Mutations in an antibody Fv against a heparinase II/III-like domain

The Fv covered a surface of strands and adjoining loops on a heparinase II/III-like C-terminal domain-containing protein from Caulobacteraceae, where several arginines and a lysine lay alongside hydrophobic side chains. All structures and binding effects described here were computed rather than measured.

Target sequence: MAIRFHLAPNVRATIARDQRSVLIQGPTTPAWWLRNDAAEVAIEHSVHYEDGLPRQTSQVVLRARAPAGAGARIRWKLAQVPPQA

Starting Fv: VH: EVQLVQSGAEVKKPGSSVKVSCKASGYTYTDYDMHWVRQAPGQGLEWIGYISDFFDELKYAQKFQGRVTLTSDKSTSTAYMELSSLRSEDTAVYYCARSTIPLLSFQVWGQGTTVTVSS VL: DIQMTQSPSSLSASVGDRVTITCRASEHIYIFLSWYQQKPGKVPKLLIYNAKNLAEGVPSRFSGSGSGTDFTLTISSLQPEDVATYYCQHVYDDALTFGQGTRLEIK

Folding the sequences together gives this model.
């Protein structure tokens, strides 16, 4: 099982805390933390269409330990980083 | 208003155990992790561990592994830290602190519980 | 474990001075560092998270900088109420280690 968070162009993701947290930052304010209990966390290639044109971007991918296993579970939260004044 | 209120001071003998409580209010208790930190007299801050109800997760600093037990009672919004096999060097102020998920920065602290271990 | 080394261990400065406290991690911790202020007899107070973000209610004279292994807390114009011990803490891995502290006093 995989959960995919597709990011807009110019959005950066940084993995921390042995994959349990991902900082998601873009030109927009505020930034976000993705807290999770996934077995594997990766930053993978993605595409965003804007005005019918493709733009290269990234996605955060959360994977369960047992692929396609019945009872596989991934829990996650998004928490907003307070904006800088 | 977010508050963490801890149980009162304790005087213990070496070899015994202590259990400190931390009652939370003013927020959805299960949405945040609870951390424990101690400070021996004249010393710096020392992280003990955390418990997460949302993620069913426990973590202990290696130094305390085997002697510390962290628990949580969701029905009363109360976290507990139990430290066993007490020694004189365990004399300290013990704090609970709520993390700012997911930053693990400790923005809200309890008032502290003084534990004195003397023979 | 990642060791956090603060410098100096203690410091005296005058009101209005620019004060700089440093924190060095034994390993690369990216930006995952917090700064705390603890006044005598008080609980610690979060000043800075993610190396440079001011916590709510923290005066703008406080600032943080750095990434990787070297981090700095700066007080642009020291005030009498800033007398405290300052701690850094990494939150990069599973041993959330504090620095040993820097005691700041007014001359």
């Amino acid at each position: 099982m995989a959960i995919r968070f597709h990011l807009a162009p110019n959005v950066r993701a940084t993995i921390a805390r042995d994959q349990r947290s991902v900082l998601i930052q873009g030109p927009t304010t505020p930034a976000w933390w993705l807290r999770n209990d996934a077995a594997e966390v990766a930053i993978e290639h993605s595409v965003h269409y804007e005005d019918g044109l493709p733009r290269q971007t990234s996605q955060v991918v959360l994977r369960a330990r047992a692929p396609a296993g019945a009872g596989a579970r991934i829990r996650w939260k998004l928490a907003q980083v307070p904006p800088q004044a | 208003e977010v508050q963490l209120v801890q149980s009162g001071a304790e005087v213990k003998k070496p070899g015994s155990s202590v259990k400190v409580s931390c009652k939370a209010s003013g927020y959805t208790y299960t949405d945040y992790d609870m951390h424990w930190v101690r400070q021996a007299p004249g010393q710096g801050l020392e992280w003990i561990g955390y418990i997460s109800d949302f993620f069913d997760e426990l973590k202990y600093a290696q130094k305390f592994q085997g002697r510390v037990t962290l628990t949580s009672d969701k029905s009363t919004s109360t976290a507990y830290m139990e430290l066993s096999s007490l020694r004189s060097e365990d004399t300290a102020v013990y704090y609970c602190a709520r993390s700012t998920i997911p930053l693990l920065s400790f923005q809200v602290w309890g008032q502290g519980t003084t534990v004195t271990v003397s023979s | 474990d990642i060791q956090m080394t603060q410098s100096p261990s203690s410091l005296s400065a005058s009101v209005g001075d620019r004060v700089t406290i440093t924190c060095r991690a034994s390993e690369h911790i990216y930006i995952f560092l917090s700064w705390y202020q603890q006044k005598p007899g008080k609980v610690p107070k979060l000043l800075i998270y993610n190396a440079k973000n001011l916590a709510e209610g923290v005066p703008s004279r406080f600032s943080g900088s750095g990434s990787g292994t070297d981090f700095t807390l700066t007080i642009s114009s020291l005030q009498p109420e800033d007398v405290a011990t300052y701690y850094c803490q990494h939150v990069y891995d599973d041993a959330l280690t504090f620095g040993q502290g820097t005691r700041l006093e007014i001359k």

Numbering runs sequentially along each chain, not by an antibody scheme. Binder residues are labelled VH or VL, and unlabelled residues belong to the target. Each step mutated the baseline, the best design up to that point.

Step 1 combined VH F55Y and L104D. In CDR-H2, VH F55 had lain against R35, N36, D37 and R75, while VH L104 in CDR-H3 had grazed R17. The variant was expected to bind more weakly and was dropped. It could not be placed reliably on the target, so contacts offered no explanation.

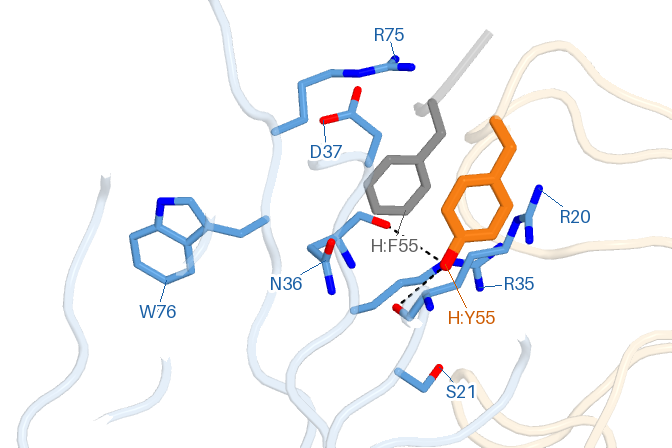
VH F55Y near R35, N36, D37 and R75, with the old side chain gray, the new one orange and target residues blue. Throughout, dashed lines are the polar contacts of just the one model drawn; a bond that most other predictions lack is treated as absent in the text.

Step 2 paired VH P102A in CDR-H3 with VL V91W in CDR-L3. The proline had rested on A79, and the valine had scarcely reached R17. Predicted affinity rose sharply, and both mutations were kept. The alanine lightly touched W33 and A79 through P82, while the tryptophan packed against R17. An aromatic ring suits arginine, and removing proline may have relaxed the loop, but neither effect was isolated.

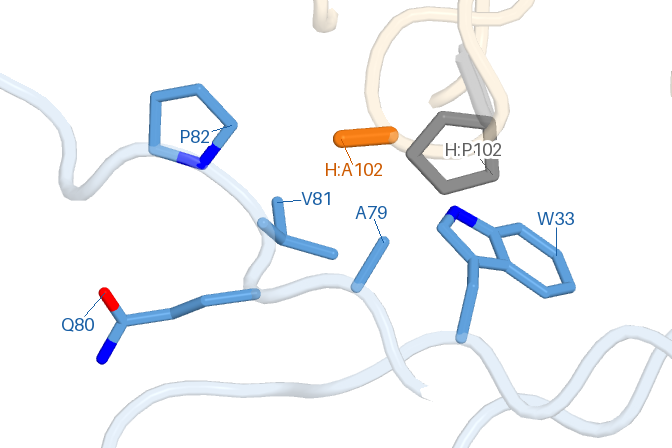
VH P102A near W33 and A79 through P82, with the old binder superimposed on the new pose.

Step 3 introduced VH A102F with VL N53E and W91T. The alanine had made only light contacts, the CDR-L2 asparagine had met Q84, and the tryptophan had covered R17. The set was likely a major setback and was discarded. No dependable pose emerged, leaving crowding by phenylalanine or lost tryptophan packing as conjecture.

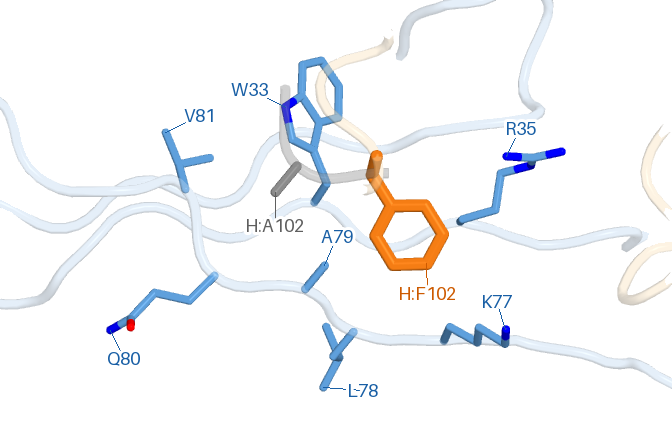
VH A102F near W33, A79 and V81, superimposed on the earlier design's pose.

Step 4 made VL Y30H and I31M in CDR-L1, where tyrosine had contacted T14 and isoleucine had brushed Q84. Tighter binding was expected, and the variant became the baseline. Histidine settled against L23, and methionine skimmed V81 and Q84. A better fit to these hydrophobic residues may have outweighed a lost salt bridge between VH D31 and K77.

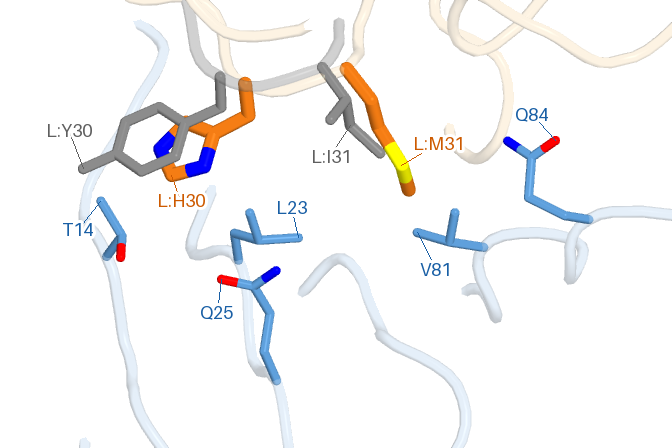
VL Y30H and I31M near T14, L23, V81 and Q84.

Step 5 tested VH L104N alone, replacing a leucine that by then lay against W33. Predicted affinity fell, and the baseline stood. Asparagine retained that contact and hydrogen-bonded to R17, but VH F54 lost its packing against R75 and VL N50 its backbone bond to Q84. The new bond apparently did not repay those losses.

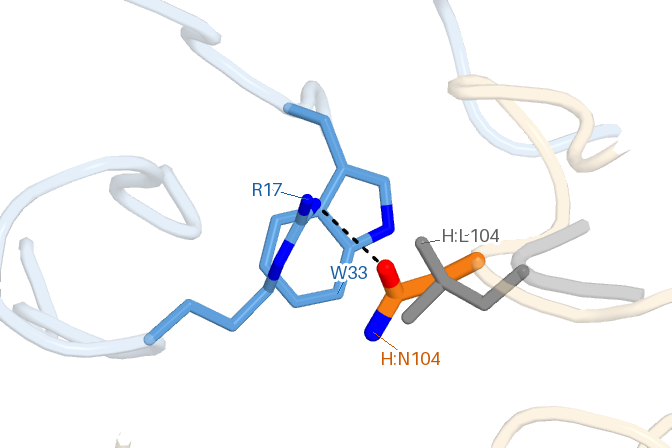
VH L104N beside R17 and W33.

Step 6 combined VH F55L and L103F. The phenylalanine had spanned R35, N36, D37, R75 and K77, and the CDR-H3 leucine had touched P82. The pair was likely a large setback and was rejected. VH L55 no longer reached D37 or K77, whereas VH F103 still met P82. This suggested, without isolating it, a need for the broad ring at VH 55.

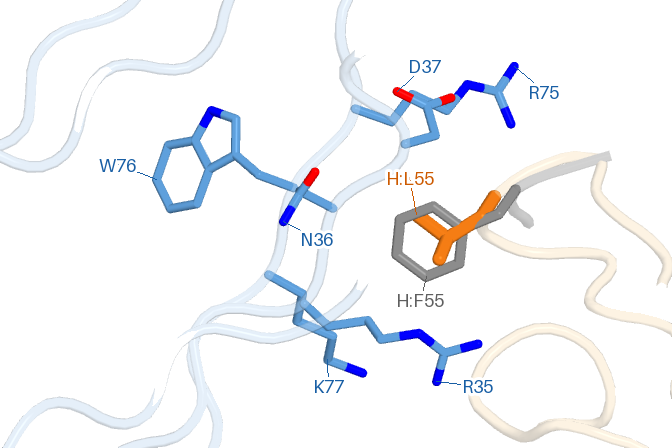
VH F55L near R35, N36, D37, R75 and K77.

Step 7 brought together VH Y32D, VH L104N and VL M31E. The CDR-H1 tyrosine had lacked stable contact, the leucine had rested on W33, and the methionine had grazed V81 and Q84. The variant was expected to bind more tightly, and all three were adopted. Aspartate made no stable contact, asparagine stayed on W33, and glutamate brushed L23 and Q25, while VH D33 gained a salt bridge to R17. Since VH L104N alone had been unfavorable, the added negative charge may have helped on this basic surface.

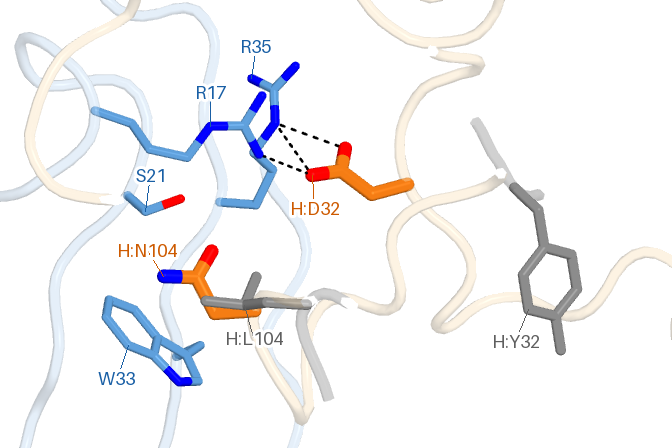
VH L104N and Y32D with R17, S21, W33 and R35.

Step 8 made VH I101N in CDR-H3, where isoleucine had packed against R35, K77 and A79. Computed affinity declined, so isoleucine stayed. Asparagine contacted and hydrogen-bonded to R35 but left K77 and A79. The site seemed to prefer nonpolar bulk against the alanine and the lysine's hydrocarbon stem.

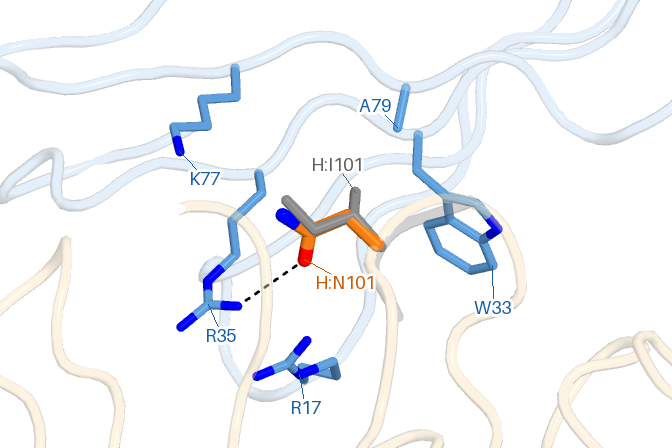
VH I101N near R35, K77 and A79.

Step 9 paired VL W91I and D94I in CDR-L3. Tryptophan had lain on R17, and aspartate against the like-charged D18. The pair was likely a wash and was not retained. VL I91 made only glancing contacts, VL I94 packed against R17, and VH D33 lost its bridge to R17. Relief of charge repulsion may have balanced the losses.

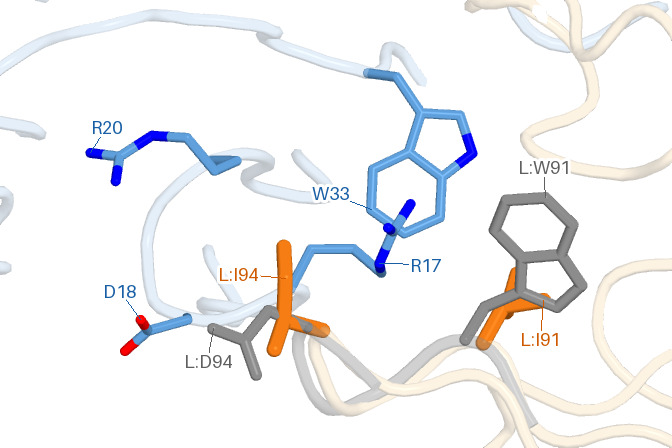
VL D94I and W91I near R17, D18 and W33.

Step 10 introduced VL Y49L in the framework and VL Y92F in CDR-L3. The former tyrosine had hydrogen-bonded to Q84, and the latter had bonded backbone to backbone with R17. Weaker binding was expected, and neither was kept. Phenylalanine preserved the backbone bond and added contact with A16, but leucine lost steady contact, making it the more plausible cause. The salt bridge from VH E57 to R20 also disappeared.

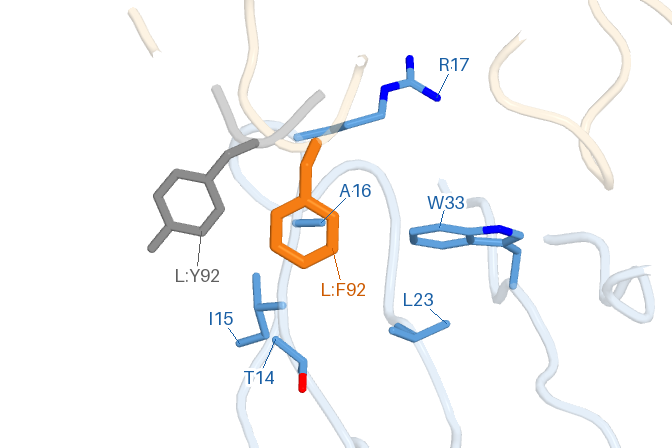
VL Y92F near A16 and R17.

Step 11 combined VH Y29F, VH N104L and VL L54G. The CDR-H1 tyrosine had made no lasting contact, asparagine had met W33, and the CDR-L2 leucine had formed a backbone hydrogen bond with Q84. Predicted affinity dropped, leaving the baseline unchanged. Phenylalanine remained disengaged, the restored leucine touched R17 and W33, and glycine only grazed Q84. Lost hydrogen bonds to Q84 and the lost bridge between VH D33 and R17 may have contributed.

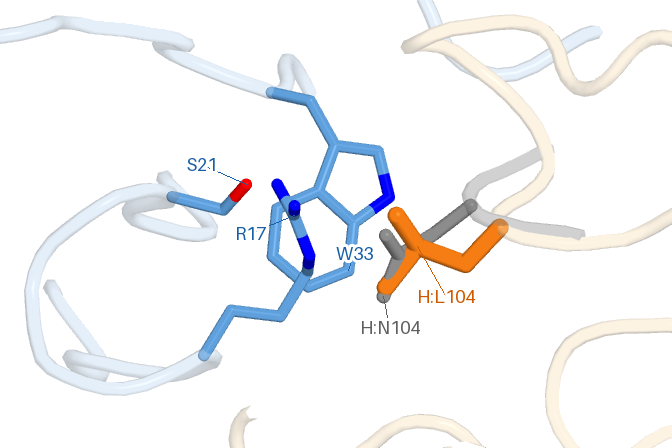
VH N104L near R17, S21 and W33.

Step 12 joined VH Y29F, again at a position without stable contact, to VL F32D in CDR-L1, where phenylalanine had covered T14, A16, L23 and W33. This was likely a severe setback and was set aside. VH F29 still found no partner, and VL D32 retained only W33. Replacing a ring with a charge on this largely hydrophobic patch was the probable cost.

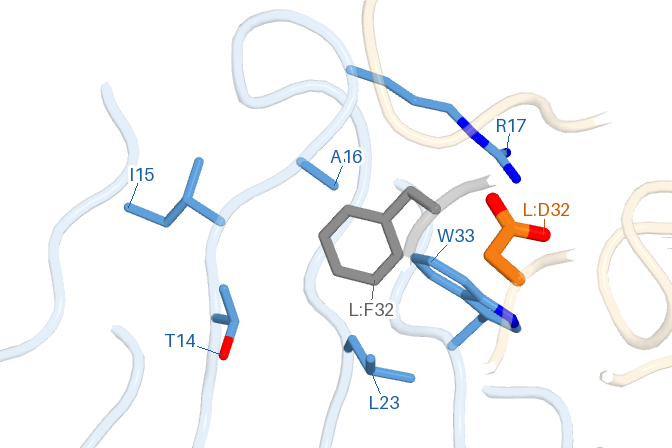
VL F32D near T14, A16, L23 and W33.

Step 13 tested VL N50I in CDR-L2, where asparagine had only skimmed W33 and V81. The variant was expected to bind more tightly and became the baseline. Isoleucine packed against L23, W33 and V81, and VH N104 gained hydrogen bonds to R17 and S21. The branched nonpolar side chain probably filled a hydrophobic space that the amide had matched poorly.

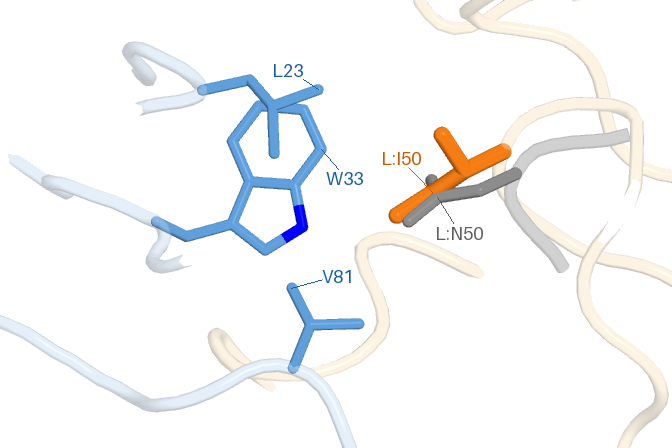
VL N50I beside L23, W33 and V81.

Step 14 paired VL E31N and W91I, replacing residues that had packed against L23 and R17, respectively. Predicted affinity stayed about level, and the baseline was retained. Asparagine lightly touched L23 and Q25. Isoleucine kept a backbone bond to R17 but packed against W33 instead, perhaps an even exchange.

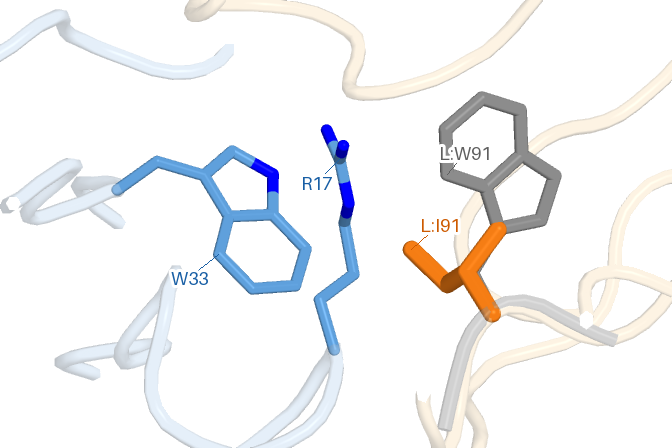
VL W91I beside R17 and W33.

Step 15 made VH N104D with VL I50N and D94Y. The asparagine had bonded to R17 and S21, the isoleucine had contacted L23, W33 and V81, and the aspartate had adjoined D18. The combination was likely a large setback and was dropped. VH D104 formed a salt bridge with R17, but VH D33 lost its own, and VH E57 lost its bridge to R20. Both new VL residues made only faint contacts. Reversing step 13 probably explained part of the decline.

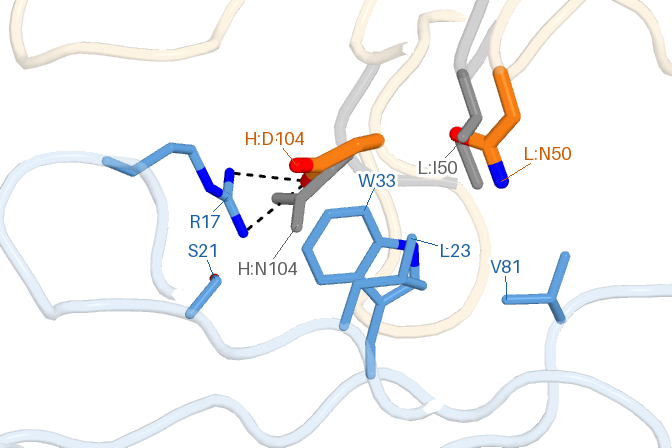
VH N104D and VL I50N near R17, S21, L23, W33 and V81.

Step 16 combined VH D33G in CDR-H1 with VH S52N and D56Y in CDR-H2. VH D33 had formed salt bridges with R17 and R35, serine had grazed R35, and VH D56 had paired with R75. Weaker binding was expected, and the baseline held. Glycine made no stable contact, asparagine still grazed R35, and tyrosine lay against R75. The new packing apparently could not replace the charge pairs.

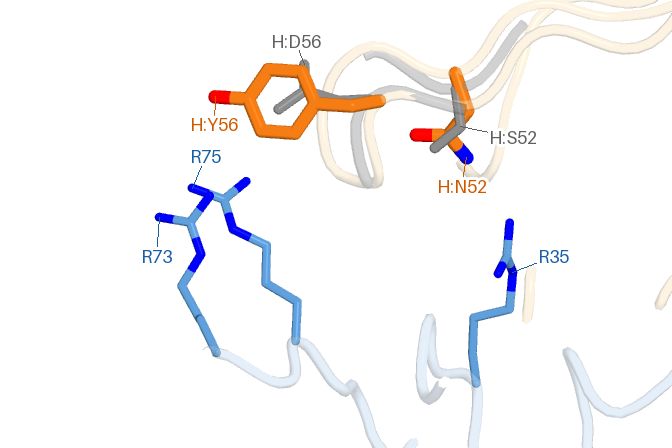
VH D56Y and S52N near R35, R73 and R75.

The best design came from step 13 and was predicted to bind far better than the starting Fv. Relative to that start, it carried VH Y32D, P102A and L104N, and VL Y30H, I31E, N50I and V91W.

Final Fv: VH: EVQLVQSGAEVKKPGSSVKVSCKASGYTYTDDDMHWVRQAPGQGLEWIGYISDFFDELKYAQKFQGRVTLTSDKSTSTAYMELSSLRSEDTAVYYCARSTIALNSFQVWGQGTTVTVSS VL: DIQMTQSPSSLSASVGDRVTITCRASEHIHEFLSWYQQKPGKVPKLLIYIAKNLAEGVPSRFSGSGSGTDFTLTISSLQPEDVATYYCQHWYDDALTFGQGTRLEIK

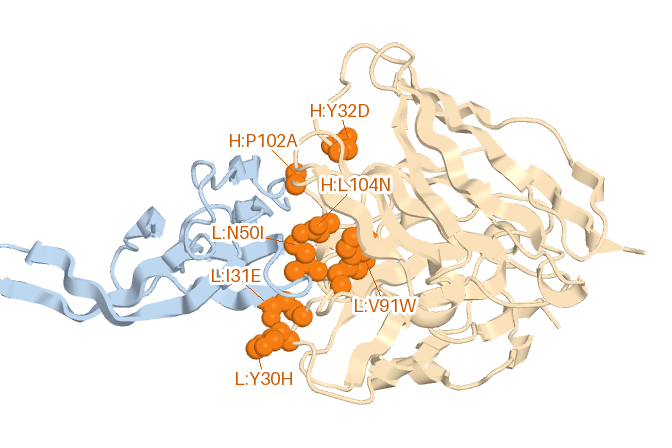
The final complex, with the target pale blue, the binder pale orange and side chains that differ from the start as orange spheres.

Overall, the predictions favored acidic VH residues facing the target's basic ones: VH D31 at K77, VH D33 at R17 and R35, VH D56 at R75, and VH E57 at R20 and R35. Beside these, they favored phenylalanine at VH 55 and nonpolar bulk at VH 101. The patch around L23, W33 and V81 suited an aromatic residue at VL 32 and a branched hydrophobic one at VL 50, while VL Y49 and VL L54 hydrogen-bonded to Q84. A small residue at VH 102 was favored together with tryptophan at VL 91, although isoleucine was tolerated at the latter in combinations. The preference at VH 104 appeared to depend on context. The predictions argued against removing the salt-bridging acids, shrinking the aromatic residues at VH 55, VL 32 and VL 49, or placing polar groups at VH 101, VL 32 and VL 50, with the clearest evidence coming from the single mutations at VH 101 and VL 50.